# An antibody Fv against a DUF1653 domain protein

The target, a DUF1653 domain-containing protein from Eubacteriales: MRNGVYAVYKGKEYEAGRSVESNVIVLRSYNPNDVSKGFSLYKGIVYVKRVQRSELEEVYRISTFADYKGIKLRAMKEDRGKILLVGIVGDYRIFESLGMKMVDKGVYEKWVDKSDVTAIYEEKEPL

The starting antibody Fv: VH: QVQLVQSGAEVKKPGSSVKVSCKASGYTFTGYYINWVRQAPGQGLEWMGRVRPASGNTDYAEKFKKRVTITADKSTSTAYMELSSLRSEDTAVYYCARQGPNTYAFDYWGQGTLVTVSS VL: EIVLTQSPDFQSVTPKEKVTITCSANSAIYNVYWYQQKPDQSPKLWVHGLNLLESGVPSRFSGSGSGTDFTLTINSLEAEDAATYYCHHGNHRTSTFGGGTKVEIK

Modelled complex:
């Protein structure tokens, strides 16, 4: 379930993060073969490459949503047939009517059965 | 204060196109959908489609899918609806309406734009 | 594809009487939204999903229903309630409206 920033570099999509440096984007890969493309292993976990925005074909945010009981919510995680739904913006009375729990100021969550979700879909926002 | 301000009334000939604008203010434009709904004289509300300004993603009603184009300009906080191949039955008031990120309800509506198609 | 059928198309009702407006879906849905529209005005959101009233809507209004049958009720009609009422369903791909119910003061 995808929620985050992605970039297309030389025809391939990678996870992406911004550096504190202007115009520097950090690409992340879990494919060791990307070492041949200039990625370096970081802390033994992930292959990274620092690039300029101008080197990227696209940069975008992916957000995953679910329709739960007719209400649109962020879908953050899936685990063993359940989906973590999150509500941040909207009428809190709606979140409470769905049985969601406030976990931070203005942030509501609920784990639900995947079978109770009528749709799961991504939205792509160009950056 | 949330506002959606639409362009003025238009008179069009059959076969032409119309492009209606909807300028948003008082909220973060990229956080909300803009929907387009029309209402022919004495008739009900008819959903045409929507755009997510943040992404440019659209959904169109099947009836309008081949003739409507809905767009958004983030730099001016303005959405547009263009309807091509106009016919007399396209004479209607065209509304833009805001939809929140967690709902399918339309909480704020523009004032409407009358488009008259006559020969 | 969800189709909403409103009934009746039109009601003329004596002040202080109860008004009931129905909205029937062709298959089960979780909720509808309700809008009020007065002549020459834009529609106004009146009832949120899950039958929650919009801010400023008088408590004489209530929404109810589930599955395929939904109602908007005005328990004691006031002159200012004369309007056309629309039900609305939306999902991640489409939106649709009922045909509307015009309510007038007798």
């Amino acid at each position: 379930m995808r929620n985050g920033v992605y970039a297309v570099y030389k025809g391939k999509e990678y996870e992406a993060g911004r550096s504190v440096e202007s115009n520097v984007i950090v690409l992340r890969s879990y494919n060791p073969n990307d070492v041949s493309k200039g990625f370096s292993l970081y802390k033994g976990i992930v292959y990274v490459k620092r690039v300029q925005r101008s080197e990227l074909e696209e940069v975008y945010r992916i957000s995953t949503f679910a329709d739960y009981k007719g209400i649109k919510l962020r879908a953050m995680k899936e685990d063993r047939g359940k989906i973590l739904l999150v509500g941040i913006v909207g009428d809190y009375r709606i979140f409470e009517s769905l049985g969601m729990k406030m976990v931070d100021k203005g942030v509501y969550e609920k784990w639900v059965d995947k079978s109770d979700v009528t749709a799961i879909y991504e939205e792509k926002e160009p950056l | 204060q949330v506002q959606l301000v639409q362009s003025g009334a238009e008179v069009k000939k059959p076969g032409s196109s119309v492009k209606v604008s909807c300028k948003a203010s008082g909220y973060t434009f990229t956080g909300y959908y803009i929907n387009w709904v029309r209402q022919a004289p004495g008739q009900g509300l008819e959903w045409m489609g929507r755009v997510r300004p943040a992404s440019g993603n659209t959904d169109y009603a099947e009836k309008f899918k081949k003739r409507v184009t809905i767009t958004a300009d983030k730099s001016t906080s303005t959405a547009y609806m263009e309807l091509s191949s106009l016919r007399s039955e396209d004479t209607a008031v065209y509304y833009c309406a805001r939809q929140g990120p967690n709902t399918y309800a339309f909480d704020y509506w523009g004032q409407g734009t009358l488009v008259t198609v006559s020969s | 594809e969800i189709v909403l059928t409103q009934s009746p198309d039109f009601q003329s009702v004596t002040p202080k009487e109860k008004v009931t407006i129905t909205c029937s879906a062709n298959s089960a849905i979780y909720n509808v939204y309700w809008y009020q529209q007065k002549p020459d005005q834009s529609p106004k959101l009146w009832v949120h999903g899950l039958n929650l009233l919009e801010s400023g809507v008088p408590s004489r209004f209530s929404g109810s229903g589930s599955g395929t049958d939904f109602t908007l009720t005005i328990n004691s009609l006031e002159a200012e309630d004369a309007a056309t009422y629309y039900c609305h369903h939306g999902n991640h791909r489409t939106s649709t409206f009922g045909g509307g119910t015009k309510v007038e003061i007798k």

The site spanned strand residues D67, K72, Y121 and E123, a loop containing K69, and a helical patch of R93, I94, F95 and L98. Numbering is sequential along each chain. Antibody residues are marked heavy or light, and all others belong to the target.

All structures were computed, and each mutant's outcome was inferred from a model's rating of the interface rather than measured. Each was compared with the parent, the best design up to that point.

## Heavy CDR3 and the neighbouring loops

The first edit, heavy P101Q, replaced a CDR3 proline that rested against V89. The mutant was predicted to bind better and became the parent. The glutamine only grazed V89, but heavy Y33 now packed against E123 and light L50 against I71. Removing proline's backbone constraint may have let the Fv settle differently.

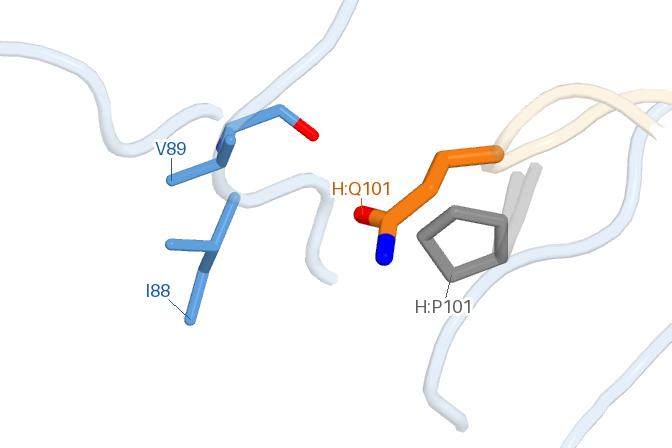
Heavy P101Q beside I88 and V89, with the old side chain gray, the new one orange and target residues blue. Each close-up shows one of several predicted models, with close polar atoms joined by dashes; only those that persist from model to model count as bonds in the text.

Heavy Q99E changed a residue with no steady contact, while light L52F enlarged one lying against R93 and I94. Together they were predicted to improve binding and were kept. Heavy E99 formed a salt bridge with K72, which also gained a hydrogen bond from the heavy G100 backbone. Light F52 retained both helix contacts, although three light-chain hydrogen bonds disappeared. Either charge pairing or the broader hydrophobic surface could explain the gain.

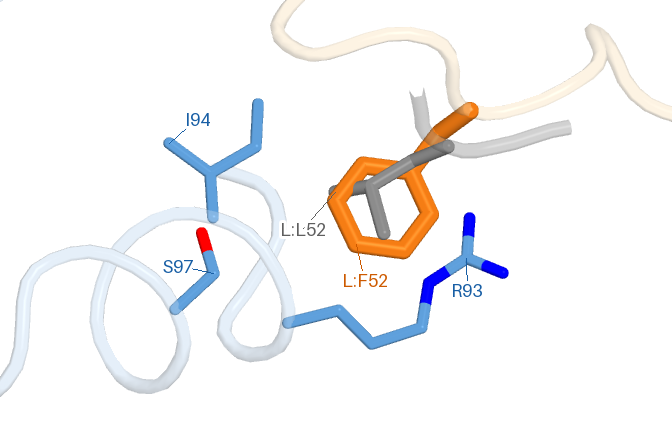
Light L52F beside R93, I94 and S97.

Light G49A and light L53Y altered CDR2 residues that only brushed I94 and R93, respectively. The pair was predicted to be tolerated, with no clear gain, so the parent stayed. Neither new side chain found a steady partner, and light L50 lost L98. The added bulk apparently offered little here.

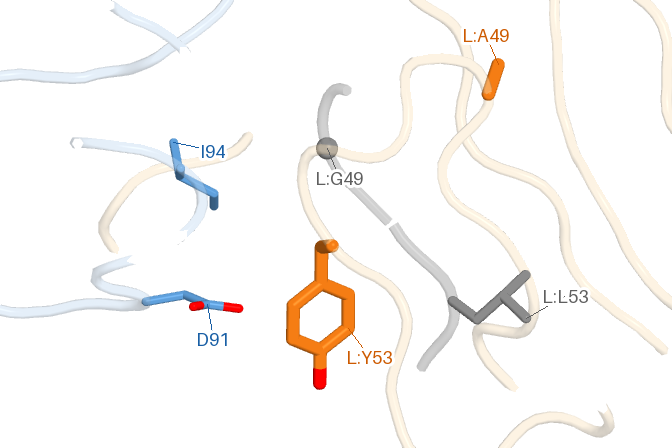
Light G49A and L53Y near D91 and I94, with the old binder laid onto the new pose.

Heavy A54H replaced an alanine touching E125. With it came heavy N102G, at an asparagine that packed against F95 and hydrogen-bonded to the K72 backbone through both its own backbone and its side chain. Predicted binding was far worse. The histidine reached P126, but the glycine made only glancing contacts, and heavy E99 and G100 also lost their bonds to K72. The collapse of this network probably outweighed the new contacts.

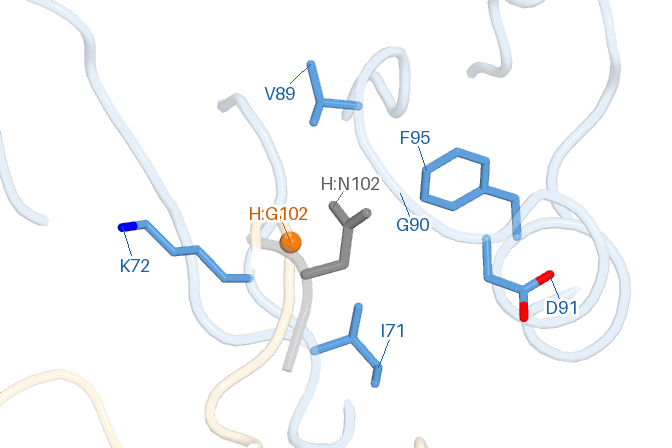
Heavy N102G among I71, K72, V89, G90, D91 and F95.

## The loop around K69 and the strand ends

Heavy S55E and light N31L changed residues at the margins, the serine skimming K124 and P126 and the asparagine K69 and G70. This mutant was superior by the score and became the parent. Heavy E55 packed against K124, light L31 against G70, and light L50 against I94. Closer packing at either margin may have helped. Heavy E99 and G100 lost their bonds to K72, suggesting that those were dispensable.

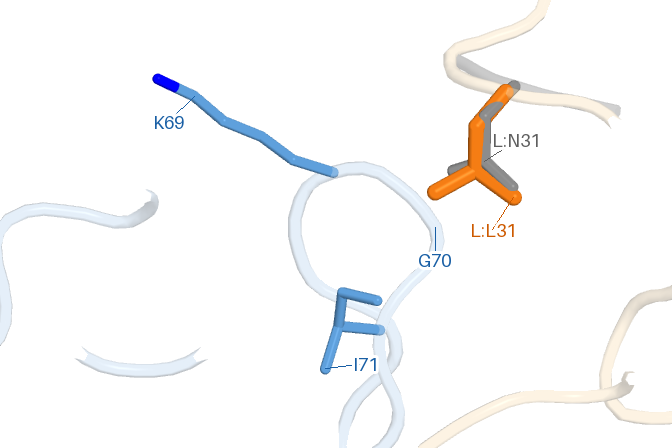
Light N31L beside K69, G70 and I71.

Light Y30I replaced a tyrosine lying against K69, and light F52L restored the leucine against R93 and I94. The combination was predicted to be highly damaging. Yet light I30 touched K69 and G70, light L52 kept both partners, and the light L53 backbone regained a hydrogen bond to R93. The contacts did not explain the size of the drop.

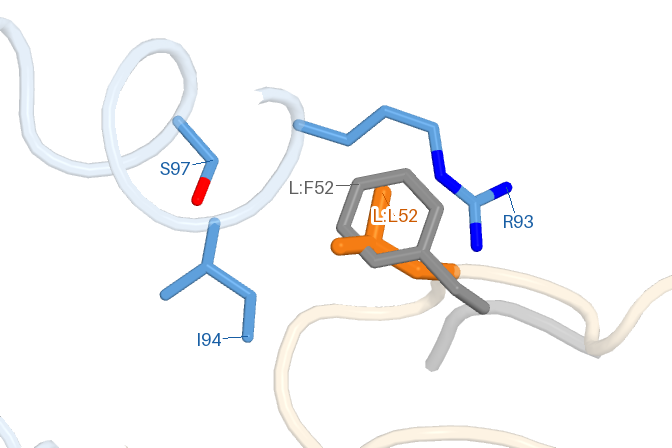
Light F52L beside R93, I94 and S97.

## The strand face around D67 and Y121

Light N91H changed a CDR3 asparagine that just reached D67. The mutant was predicted to bind worse. The histidine had no steady target contact, and heavy Y104 stopped packing against K72. The larger ring may have disturbed the neighbouring heavy loop.

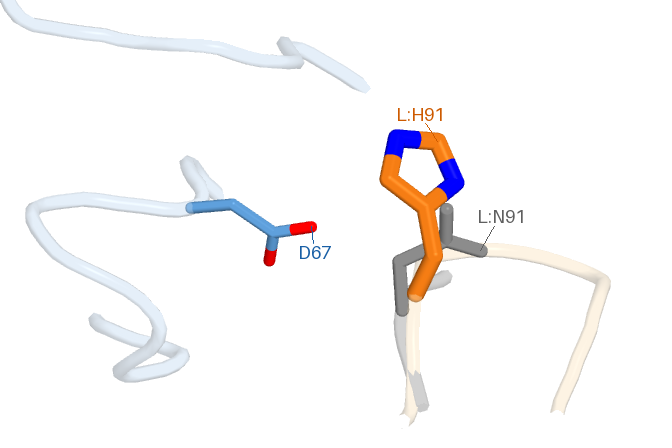
Light N91H near D67.

Heavy Y104 hydrogen-bonded to D67 and Y121 and packed against D67 and K72, while light L50 lay against I71 and I94. Heavy Y104L with light L50K was predicted to impair binding severely. The leucine kept only K72, and the lysine had no steady partner. New hydrogen bonds from light H92 to D67 did not compensate. Both edits were plausible causes, since one removed a bonding hydroxyl and the other brought charge to a hydrophobic patch.

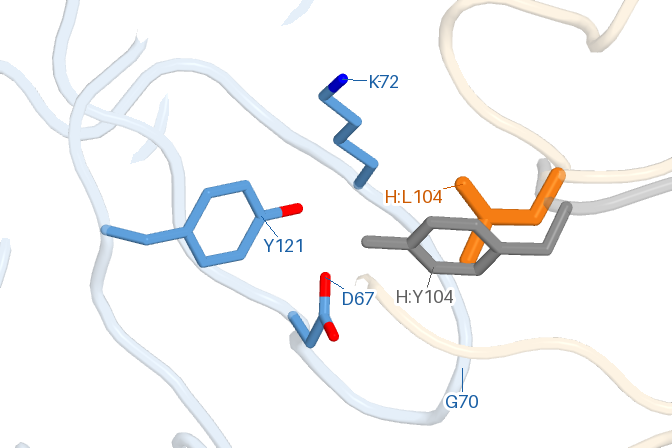
Heavy Y104L among D67, G70, K72 and Y121.

Heavy Y104L was next paired with heavy Y33E, which replaced a tyrosine hydrogen-bonded to E123. The result was far inferior by the score, and the model could not place the Fv with confidence. Besides losing the bonds to D67 and Y121, the mutant may have suffered repulsion between the two glutamates.

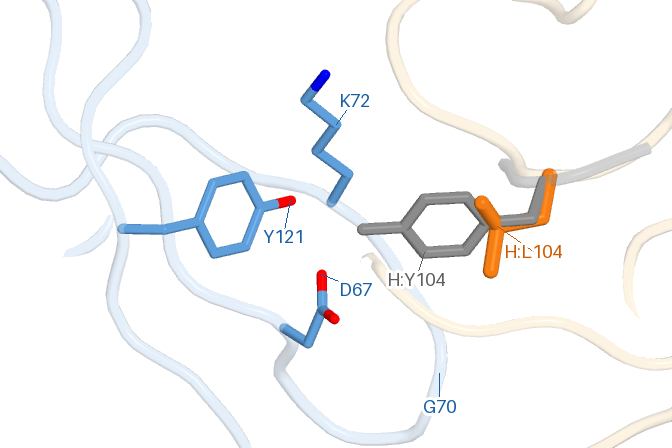
Heavy Y104L laid onto the parent's pose near D67, G70, K72 and Y121.

Another mutant combined heavy Y104L with light H92K, at a histidine resting on A119 and Y121. It too was predicted to bind far worse, with no reliable docking. Both edits removed rings that met Y121. The three results with heavy Y104L suggested that the tyrosine mattered, although this edit was never tested alone.

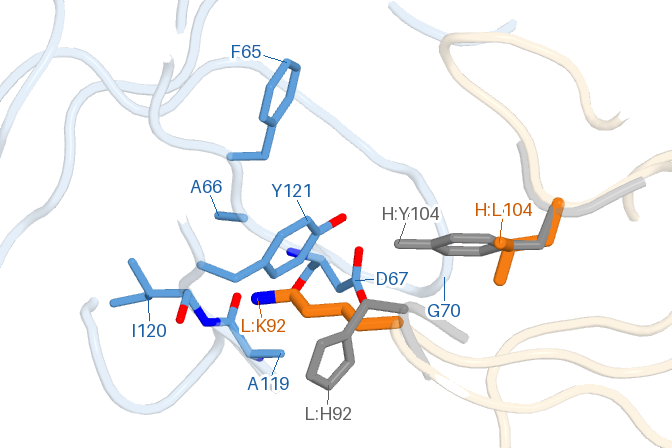
Heavy Y104L and light H92K laid onto the parent's pose near D67, A119 and Y121.

## E123 and the light-chain contacts

Heavy Y33F removed the hydroxyl bonded to E123. Alongside it, heavy R52K replaced an arginine that packed against E123, formed a salt bridge with it and hydrogen-bonded to the K124 backbone. These conservative edits were predicted to impair binding. The lysine kept the salt bridge but lost the backbone bond and sat near the like charge of K72, while the phenylalanine scarcely reached the target. Positive charge alone seemed insufficient to preserve this network.

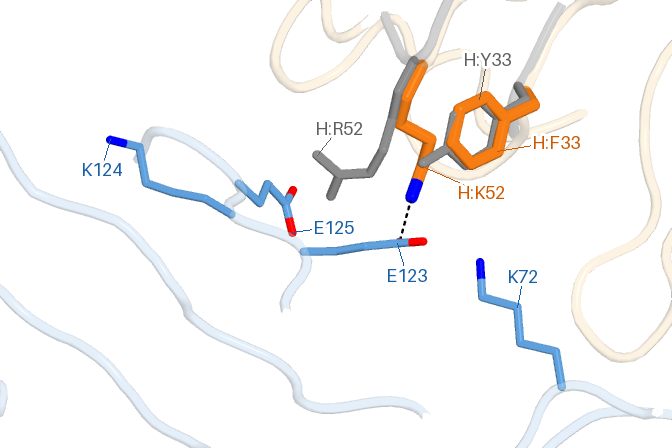
Heavy R52K and Y33F beside K72, E123, K124 and E125.

Light F52R exchanged the ring against R93 and I94 for a positive side chain. Predicted binding fell sharply. The Fv adopted a different pose, in which the arginine formed a salt bridge with target D104 and packed against K105. A cation was probably a poor match for hydrophobic I94 and positive R93.

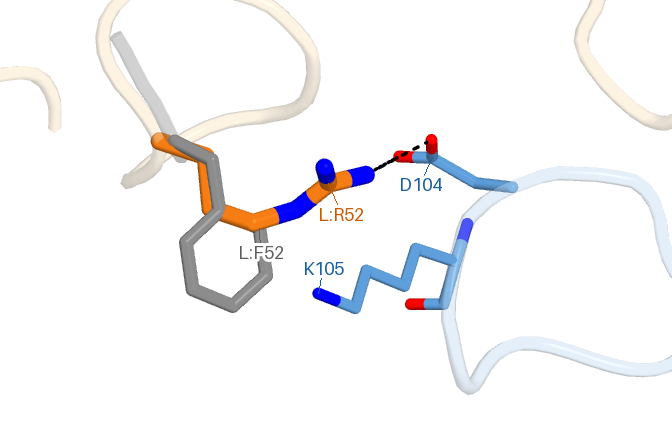
Light F52R near target D104 and K105, with the old binder laid onto the new pose.

Heavy R52H shortened the partner of E123 and K124, and light L31G removed the side chain covering G70. The mutant was predicted to bind much worse. The histidine only grazed E123, and the glycine made no steady contact, though light Y30 now reached G70. Shorter and mostly neutral, histidine probably could not replace the arginine's bonds.

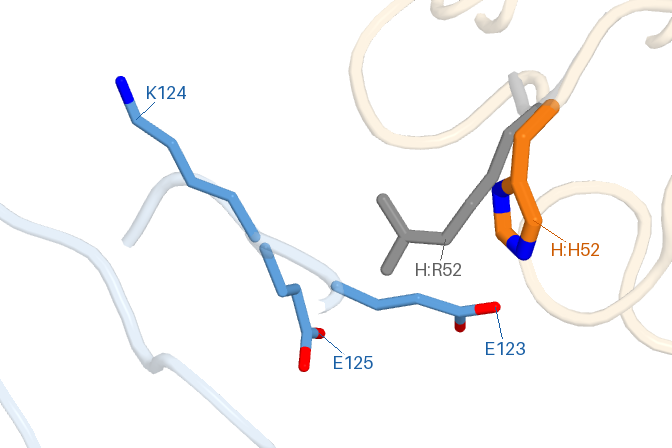
Heavy R52H beside E123, K124 and E125.

Heavy R52H was also combined with light N91I, at the asparagine bordering D67. This pair was predicted to be strongly damaging, and the pose was too uncertain for contacts to be read. Losing the E123 salt bridge was a likely contributor, though the isoleucine could also have interfered.

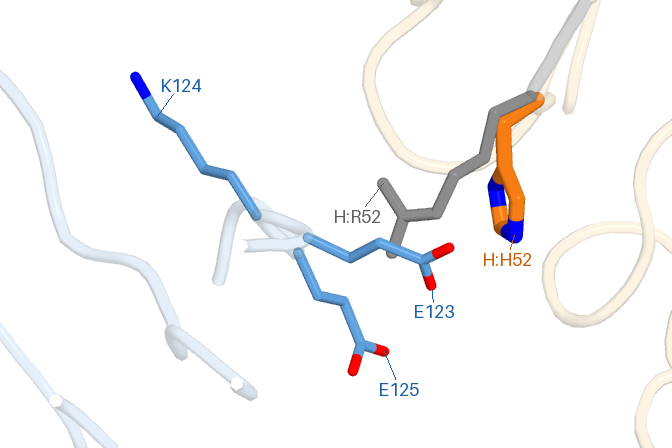
Heavy R52H laid onto the parent's pose near E123, K124 and E125.

Light Y30Q and light H92L replaced the rings lying against K69 and against A119 and Y121, respectively. By the score, the mutant was far inferior. No dependable complex emerged, so the cause remained unclear, although both mutants lacking light H92 shared this fate.

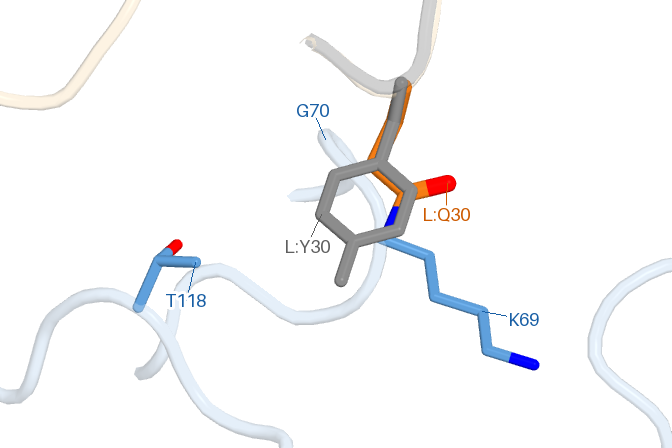
Light Y30Q laid onto the parent's pose near K69, G70 and T118.

Heavy R52D reversed the charge facing E123, while light L53F enlarged a residue that skimmed R93. Binding was predicted to be far worse. The aspartate made only slight contact with K124, and the phenylalanine still just brushed R93. Because tyrosine had been tolerated at light 53 in an earlier pair, the charge reversal was the likelier cause.

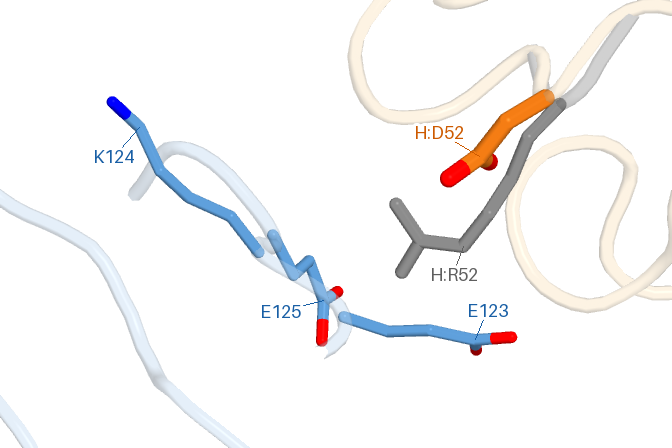
Heavy R52D beside E123, K124 and E125.

Light Y30D replaced the tyrosine against K69, and light L50Y the leucine against I71 and I94. The edits were predicted to be advantageous and were kept. Light D30 packed against K69 and G70 and hydrogen-bonded to the G70 backbone. Light Y50 bonded to the K69 backbone and packed against K69, I71 and L98, while light F52 reached S97. Satisfying the loop's backbone groups plausibly helped, though the two contributions could not be separated.

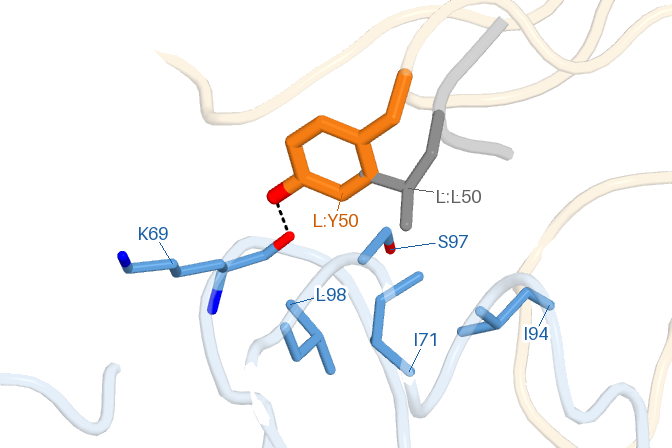
Light L50Y among K69, I71, I94, S97 and L98.

## The assembled interface

That mutant was the best design overall, carrying heavy S55E, Q99E and P101Q and light Y30D, N31L, L50Y and L52F. It was predicted to bind far better than the starting Fv, with a confidently modelled interface.

Its sequence: VH: QVQLVQSGAEVKKPGSSVKVSCKASGYTFTGYYINWVRQAPGQGLEWMGRVRPAEGNTDYAEKFKKRVTITADKSTSTAYMELSSLRSEDTAVYYCAREGQNTYAFDYWGQGTLVTVSS VL: EIVLTQSPDFQSVTPKEKVTITCSANSAIDLVYWYQQKPDQSPKLWVHGYNFLESGVPSRFSGSGSGTDFTLTINSLEAEDAATYYCHHGNHRTSTFGGGTKVEIK

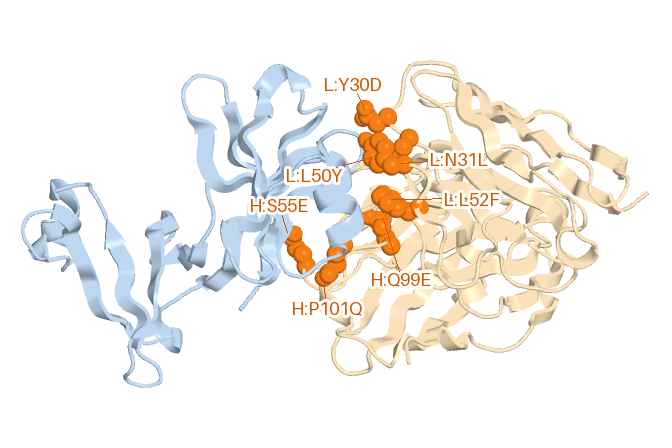
The final complex, with the target pale blue, the binder pale orange and the changed side chains as orange spheres.

Along the strands, the predictions favored arginine at heavy 52 for E123 and K124, asparagine at heavy 102 for the K72 backbone, tyrosine at heavy 104 for D67 and Y121, and histidine at light 92 against A119 and Y121. At the loop and helix, they favored a short hydrogen-bonding residue at light 30, leucine at light 31, tyrosine at light 50 and phenylalanine at light 52. Glutamine was preferred to proline at heavy 101, and glutamate suited heavy 55 beside K124.

Most of these preferences came from paired edits, so individual assignments remained tentative. The predictions argued against shortening the strand-binding side chains, enlarging light N91, placing acids opposite E123, or presenting positive charge to the hydrophobic patch around I71 and I94.